Side-chain choices for an antibody Fv against a BON domain-containing protein

An arginine stands out at this site: it sits on a helix crowded with other arginines, one turn from an aspartate, and the starting antibody surrounds it with tyrosines and a glutamate. The target is a BON domain-containing protein, possibly a single domain of it, from unclassified Elusimicrobiota. All structures and binding effects here, however plausible, are computed rather than measured.

Target sequence: MFKTRRILSALLLAGLALTAACTRNVQDEDLSDPAVKARIEAQLRGLPDLDMRYVSVDVNSGTATISGIVSTREQQRTIDRVARRTRGVEQVLNNLLIQE

Starting Fv: VH: QVQLVQSGAEVKKPGSSVKVSCKASGYTFSEFYMHWVRQAPGQGLEWIGYIFAGNGFDEYNQNFKDKATITADESTNTAYMELSSLRSEDTAFYFCAREKRALDYWGQGTTVTVSS VL: DIQLTQSPSSLSASVGDRVTMSCKSSQSDSNEEFFEATFAWYQQKPGKAPKLLIYWASRLQSGVPSRFSGSGSGTDFTLTISSLQPEDIATYYCHQYYDESTFGGGTKLEIK

The predicted pose of the binder on its target:
């Protein structure tokens, strides 16, 4: 699994770190707004009951603004926790509305 | 510049209630989570709950759901924690703390003493 | 519920020593990256509020001396003081909010 830093980029990097082509610049600590936004969105897409068409994520300088409509308080709580536990998120602005 | 200033010490009888305040300054109060944490004398830290000041979203430690009520007043930049049905084991220091990345700023603490 | 177990519960060391203390999480098979992003260390001196030292498991809070460092991943985390100073006498707490927020029981550090 281990290799010189360069090529590594690809697979790494697969497991938690790898290299070349479009995988080349996987900075483990990429805290740019687009990277943090992508992290949040990736985790939200993994949630079984969430329709991402009604949830919007914006990140500005480590502040994540989560807007939209969810069906339950439990969905709101889960989205909130996902956003707050994402590396690079310094604070969350919780603008979700519950419409049952 | 961020400051959290808590209300003064309280001495209460069992069965009564108490409301502790935490006035925030130096940041946009409505944009941050505010936590409450207690510490019995000589003991560790115990999380009570939090509120997001902007919309009132809150969560509580299960052990405190029937004990504590957390609120926020945006017009005064003040968070509150009310403890009901006080018992001697509620004697503790109570802290408010802001969440940004972690609990980065803490109030000075409020002593609540419940004497039986 | 996630429980954090700190060890040792108390620790005695001399000025200039390298000091380490640990915090173990009861969480297993977790998403380790997210748990680390909710993990922090605090210093508390008698009669004072806790003070944040380390956030996101390993990042030094502004204004904290560089002799403090945090490390670890998964379920095992360590706070290190590279060269103990007299003003480091305190109780140290680990903290997480991956789920409901919890604190470790603390490690009381004393100078010999």
């Amino acid at each position: 699994m281990f290799k010189t830093r360069r090529i590594l980029s690809a697979l790494l990097l697969a497991g938690l770190a790898l290299t070349a082509a479009c995988t080349r610049n996987v900075q483990d600590e990429d805290l740019s707004d687009p990277a943090v936004k992508a992290r949040i969105e990736a985790q939200l897409r993994g949630l079984p009951d969430l329709d991402m068409r009604y949830v919007s994520v914006d990140v500005n300088s480590g502040t994540a603004t989560i807007s939209g409509i969810v069906s339950t308080r439990e969905q709101q709580r889960t989205i909130d926790r996902v956003a707050r536990r994402t590396r690079g998120v310094e604070q969350v602005l919780n603008n979700l509305l519950i419409q049952e | 510049q961020v400051q959290l200033v808590q209300s003064g010490a309280e001495v209460k009888k069992p069965g009564s209630s108490v409301k502790v305040s935490c006035k925030a300054s130096g940041y946009t109060f409505s944009e941050f989570y505010m936590h409450w944490v207690r510490q019995a004398p000589g003991q560790g830290l115990e999380w009570i709950g939090y509120i997001f000041a902007g919309n009132g979203f809150d969560e509580y430690n299960q052990n405190f759901k029937d004990k504590a009520t957390i609120t926020a007043d945006e017009s005064t930049n003040t968070a509150y924690m009310e403890l009901s049905s006080l018992r001697s084991e509620d004697t503790a220091f109570y802290f408010c703390a802001r969440e940004k990345r972690a609990l980065d700023y803490w109030g000075q603490g409020t002593t609540v003493t419940v004497s039986s | 519920d996630i429980q954090l177990t700190q060890s040792p519960s108390s620790l005695s060391a001399s000025v200039g020593d390298r000091v380490t203390m640990s915090c173990k999480s009861s969480q297993s098979d977790s998403n380790e990256e997210f748990f680390e992003a909710t993990f922090a260390w605090y210093q508390q001196k008698p009669g004072k509020a806790p003070k944040l030292l380390i956030y996101w498991a390993s990042r030094l809070q502004s204004g904290v001396p560089s002799r403090f460092s945090g490390s670890g991943s998964g379920t095992d985390f360590t706070l290190t003081i590279s060269s103990l100073q007299p003003e480091d006498i305190a109780t140290y707490y680990c903290h997480q909010y991956y789920d409901e927020s919890t604190f470790g029981g603390g490690t009381k550090l004393e100078i010999k």

Numbering is sequential along each chain. Binder residues are marked VH or VL, and all others are the target's. The central arginine is Arg84, and its helix leads through a loop bearing Arg87 and Glu90 into a strand. Each variant is built on the baseline, the best design so far.

The first variant combines VH tyrosine 33 to aspartate (CDR-H1), VL phenylalanine 34 to tyrosine (CDR-L1) and VL glutamate 100 to aspartate (CDR-L3). It ranks about level with the start, which remains the baseline. VH Asp33 gives up the tyrosine's hydrogen bond to Asp80 and only grazes Arg84, VL Tyr34 adds Val82 to its neighbors, and VL Asp100 loses a faint contact with Arg81. The pose shifts, and new contacts with the helix may offset those lost on the strand.

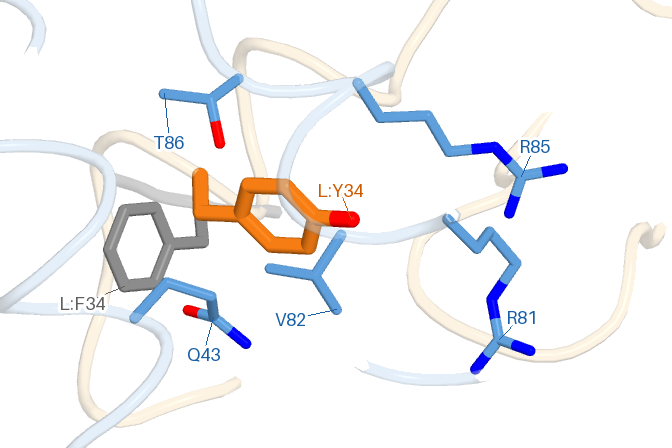
VL phenylalanine 34 to tyrosine near Gln43, Val82 and Arg85, with the old binder laid onto the new pose (old side chain gray, new orange, target blue). Only one of the repeated predictions is pictured each time, with dashes for its possible hydrogen bonds; some don't hold up in repeat predictions, and the text doesn't count them.

With VH tyrosine 33 to tryptophan, VL threonine 38 to aspartate (CDR-L1) and VL tyrosine 97 to methionine (CDR-L3), the design ranks far worse. The original residues lie against Asp80, Arg84, Arg85 and Val92, but the variant cannot be placed reliably, so contacts offer no explanation.

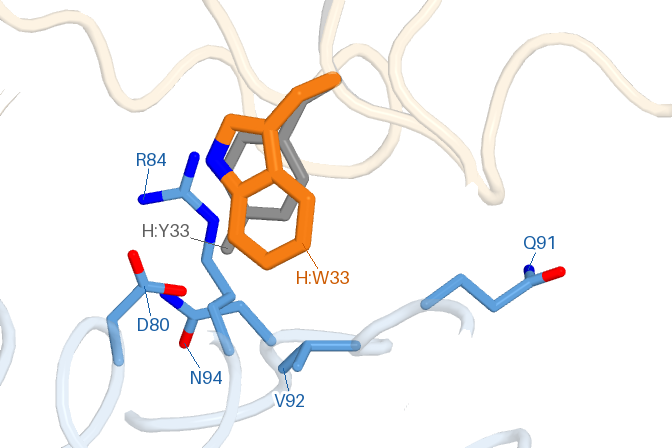
VH tyrosine 33 to tryptophan, laid onto the earlier pose beside Asp80, Arg84 and Val92.

Alone, VL phenylalanine 34 to tyrosine is predicted to be harmless but no real help, and is not kept. The added hydroxyl allows a hydrogen bond to Gln43, while the ring stops resting on Arg85 and Thr86, apparently an even trade.

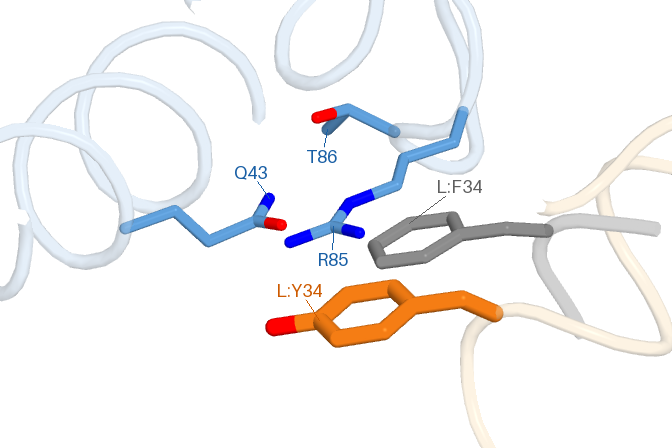
VL phenylalanine 34 to tyrosine beside Gln43, Arg85 and Thr86.

The calculation favors VH tyrosine 33 to arginine together with VL phenylalanine 34 to tyrosine and VL tyrosine 97 to phenylalanine, and all three enter the baseline. VH Arg33 turns the hydrogen bond with Asp80 into a salt bridge and bonds to the Val92 backbone, despite lying against the similarly charged Arg84. VL Tyr34 again bonds to Gln43, and VL Phe97 loosens its contact with Arg84. The new salt bridge is a plausible source of the gain, but the arginine is not tested alone.

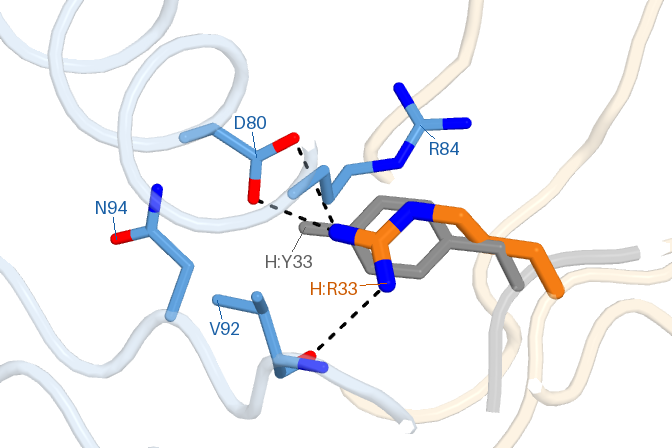
VH tyrosine 33 to arginine among Asp80, Arg84 and Val92.

Next comes VL arginine 59 to isoleucine in CDR-L2, and the modelled interface improves. The arginine pairs with Glu29 but also sits close to Arg87. Isoleucine only brushes Arg87, which now packs against VL Trp56. Relief of charge repulsion seems to outweigh the lost salt bridge, and the substitution is carried forward.

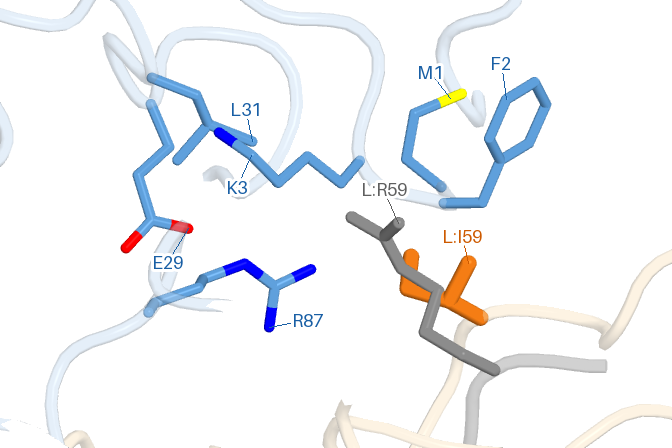
VL arginine 59 to isoleucine near Glu29 and Arg87.

VL tyrosine 55 to arginine, in the framework just before CDR-L2, ranks worse. Neither side chain touches the target consistently, yet neighboring VL Trp56 loses its backbone hydrogen bond to Arg87 and its packing on Glu90. The tyrosine may help position that tryptophan.

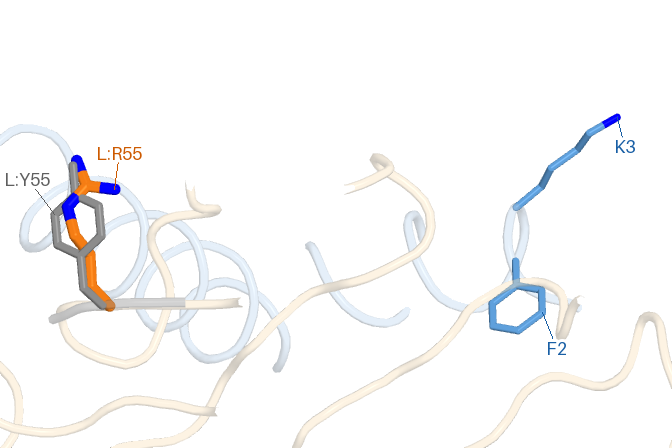
VL tyrosine 55 to arginine, with the target's Phe2 and Lys3.

Predicted binding is much weaker with VL tryptophan 56 to phenylalanine (CDR-L2) plus VL tyrosine 98 to phenylalanine (CDR-L3). The tryptophan spans Arg87, Gly88 and Glu90, whereas the smaller ring reaches only Gly88. VL Phe98 keeps the tyrosine's packing and backbone hydrogen bond with Arg85, so suspicion falls mainly on position 56.

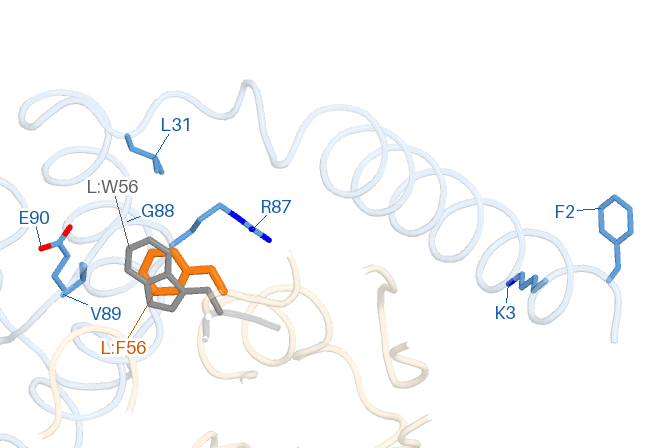
VL tryptophan 56 to phenylalanine beside Arg87, Gly88 and Glu90.

A variant carrying VH phenylalanine 32 to leucine (CDR-H1), VL alanine 37 to tyrosine (CDR-L1) and VL tyrosine 98 to histidine is strongly disfavored by the calculation. VH Leu32 still meets Gln91, and VL Tyr37 stays on Arg87 while adding a hydrogen bond to Glu29. VL His98 bonds to Arg85 but no longer packs against it, and VL Trp56 loses its bond to Arg87. These losses may matter, though no single substitution can be blamed.

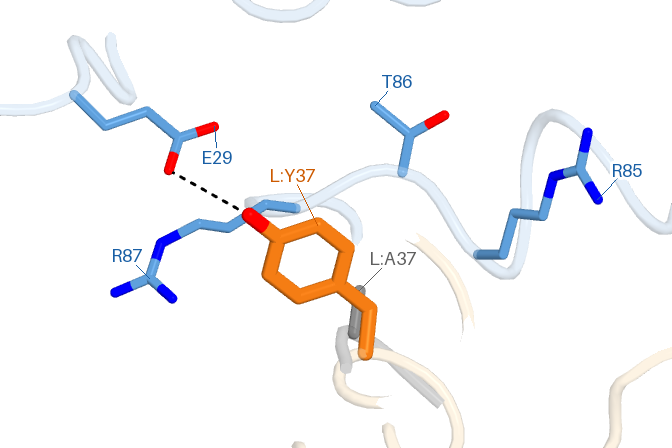
VL alanine 37 to tyrosine near Glu29 and Arg87.

When VH phenylalanine 32 to leucine is joined by VH glutamate 99 to glutamine (CDR-H3) and VL tyrosine 98 to arginine, the modelled interface deteriorates sharply. The leucine again holds Gln91, but neutral VH Gln99 drops the salt bridge to Arg84, and VL Arg98 puts positive charge against Arg85. Both charge changes look ill suited to an arginine-rich helix.

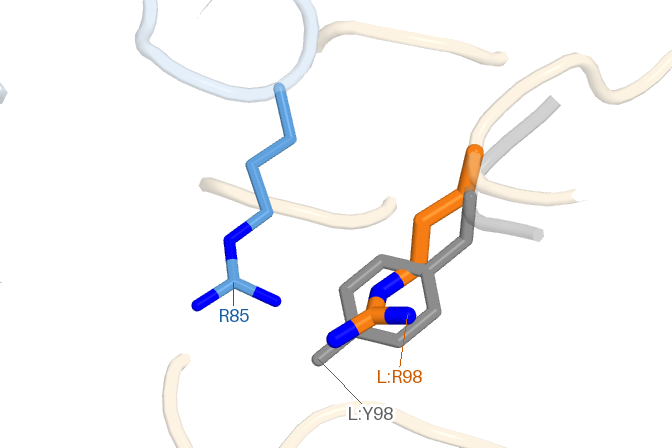
VL tyrosine 98 to arginine beside Arg85.

Pairing VL tyrosine 55 to glutamine with VL tryptophan 56 to aspartate is predicted to be very harmful. Position 55 still makes no lasting contact. The aspartate, although opposite in charge, hardly reaches Arg87 and covers none of the rest of the loop, and CDR-H3 loses part of its hold on Glu90. A short acid appears a poor replacement for a broad ring here.

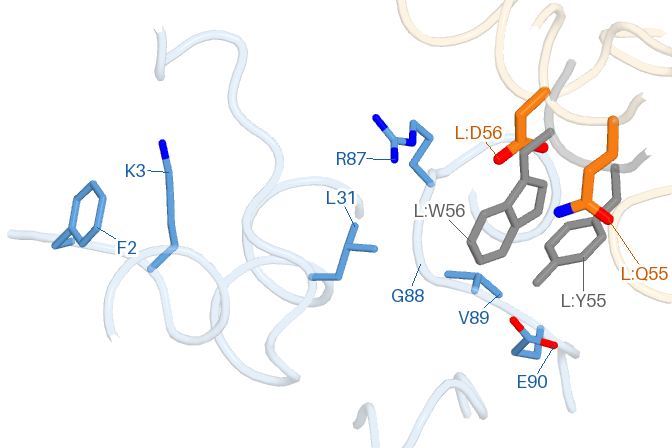
VL tyrosine 55 to glutamine and tryptophan 56 to aspartate, with Arg87, Gly88 and Glu90.

On its own, VL tyrosine 98 to aspartate ranks worse. It gains a salt bridge with Arg85 but surrenders the packing and backbone hydrogen bond there, and VL Trp56 loses its bond to Arg87. An exposed charge pair, which competes with water, may be worth less than a ring lying along the arginine.

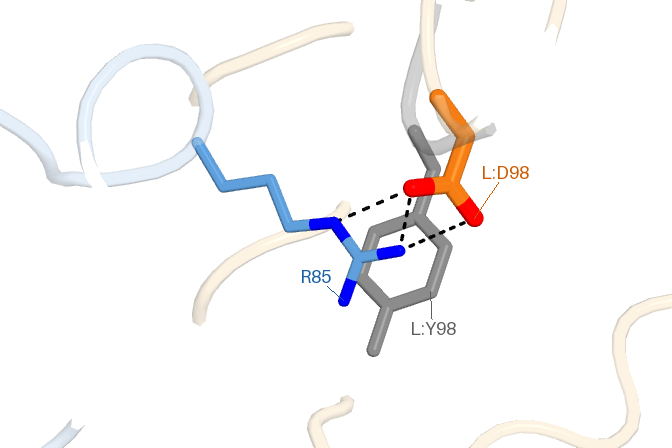
VL tyrosine 98 to aspartate next to Arg85.

The calculation disfavors the combination of VL tyrosine 55 to glycine, VL leucine 60 to arginine (CDR-L2) and VL aspartate 99 to glutamate (CDR-L3). Positions 55 and 60 have no stable target contact before or after, though VL Trp56 slips off Arg87. The aspartate's salt bridges to Arg81 and Arg85 vanish with glutamate, suggesting that length matters as well as charge.

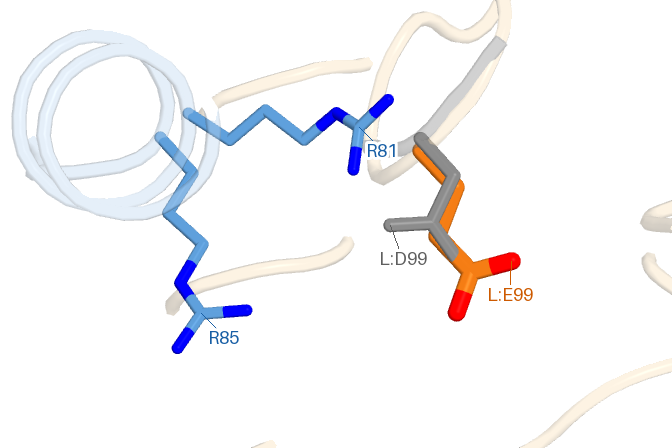
VL aspartate 99 to glutamate near Arg81 and Arg85.

VH tyrosine 50 to isoleucine (CDR-H2) with VL tyrosine 55 to tryptophan gives weaker predicted binding. The isoleucine loses the hydrogen bond to Asp80 and most of the contact with Arg84. VL Trp55 does not engage the target, and VL Trp56 again loses its bond to Arg87. Either substitution could be responsible.

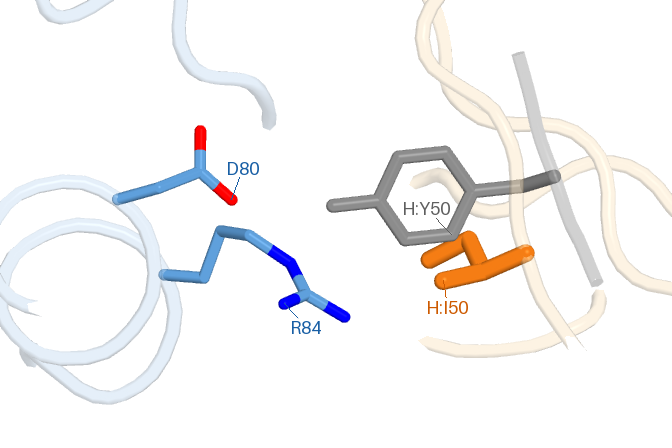
VH tyrosine 50 to isoleucine beside Asp80 and Arg84.

With VH glutamate 59 to arginine (CDR-H2) and VL leucine 60 to threonine, the design ranks much worse. The glutamate forms salt bridges with Arg77, Arg81 and Arg84, and the arginine trades them for a like-charge encounter with Arg81. Since VL position 60 stays clear of the target, the charge reversal is the likelier cause.

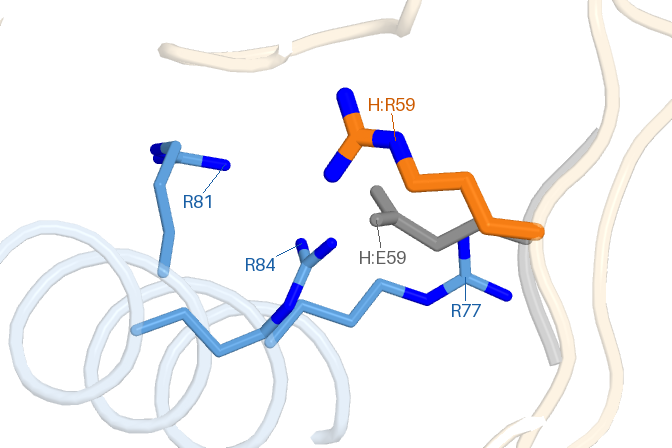
VH glutamate 59 to arginine facing Arg77, Arg81 and Arg84.

Two CDR-H2 substitutions, VH tyrosine 50 to serine and VH phenylalanine 57 to methionine, are together predicted to be helpful, and both join the baseline. Serine abandons Asp80 and Arg84, so the tyrosine's contacts are dispensable in this setting. Flexible methionine keeps the ring's packing on Gln76, Arg77 and Asp80 and extends to Asn94. VH Asp58 takes over the Arg77 salt bridge from VH Glu59, and VH Glu31 regains a backbone hydrogen bond to Gln91. The loop may simply seat better, but the two contributions cannot be separated.

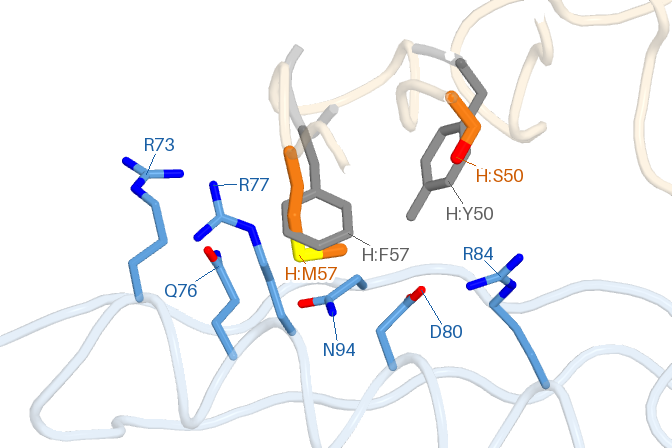
VH tyrosine 50 to serine and phenylalanine 57 to methionine, with Gln76, Arg77, Asp80, Arg84 and Asn94.

Combining VH glutamate 31 to asparagine (CDR-H1) with VH arginine 33 to tyrosine makes predicted binding far weaker. The asparagine leaves Gln91 and Leu93, and the tyrosine reduces the Asp80 salt bridge to a hydrogen bond. The pose shifts, taking VH Phe32 and VH Phe52 off the strand. Either change might trigger this, and added helix contacts do not appear to compensate.

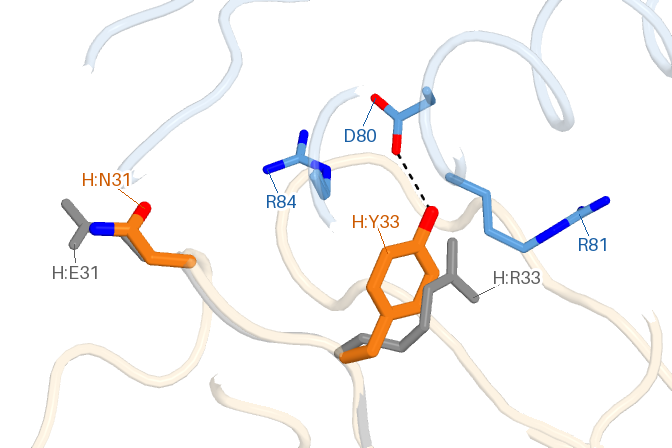
VH glutamate 31 to asparagine and arginine 33 to tyrosine near Asp80, Arg81 and Arg84, with the old binder laid onto the new pose.

The set of VH glutamate 31 to phenylalanine, VL tryptophan 56 to methionine and VL serine 58 to glutamine (CDR-L2) is heavily disfavored by the calculation. The glutamate and tryptophan hold the strand and loop, and the serine just grazes Arg87. No dependable pose emerges for the variant, leaving the cause open.

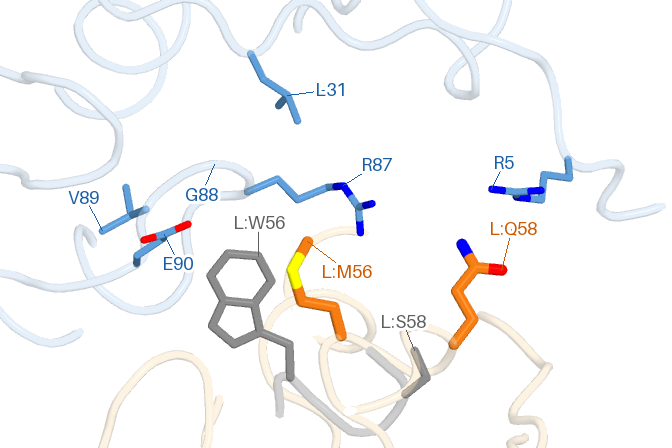
VL tryptophan 56 to methionine and serine 58 to glutamine near Arg87, Gly88 and Glu90.

The best design overall carries VH Arg33, Ser50 and Met57 with VL Tyr34, Ile59 and Phe97. It ranks far better than the start, and its interface is modelled with confidence.

Final Fv: VH: QVQLVQSGAEVKKPGSSVKVSCKASGYTFSEFRMHWVRQAPGQGLEWIGSIFAGNGMDEYNQNFKDKATITADESTNTAYMELSSLRSEDTAFYFCAREKRALDYWGQGTTVTVSS VL: DIQLTQSPSSLSASVGDRVTMSCKSSQSDSNEEYFEATFAWYQQKPGKAPKLLIYWASILQSGVPSRFSGSGSGTDFTLTISSLQPEDIATYYCHQFYDESTFGGGTKLEIK

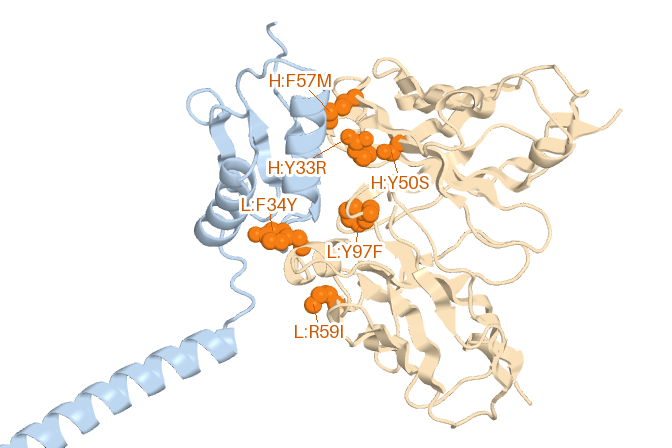
The final complex, with the target pale blue, the binder pale orange and side chains that differ from the start as orange spheres.

The predictions favor acids facing the helix arginines: VH Asp58 at Arg77, VH Glu59 at Arg81 and Arg84, VH Glu99 at Arg84 and VL Asp99 at Arg85. Positive charge fits where it has an acidic partner, as with VH Arg33 at Asp80 and VH Arg101 at Glu90. They also favor broad aromatics, with VL Trp56 across the Arg87 loop, VL Tyr98 along Arg85 and VL Tyr55 as likely support. VH Glu31, Phe32 and Phe52 cover the strand, and VH Met57 reaches from the helix to Asn94, alongside a small VH Ser50.

The predictions argue against positive charge at VH 59 or VL 59, against exchanging the VL rings at 56 and 98 for acids, and against replacing a framework residue such as VL Tyr55 merely because it seems idle. Only the verdicts on VL 55, 59 and 98 among these have support from single substitutions; the rest are inferred from combined changes and modelled contacts.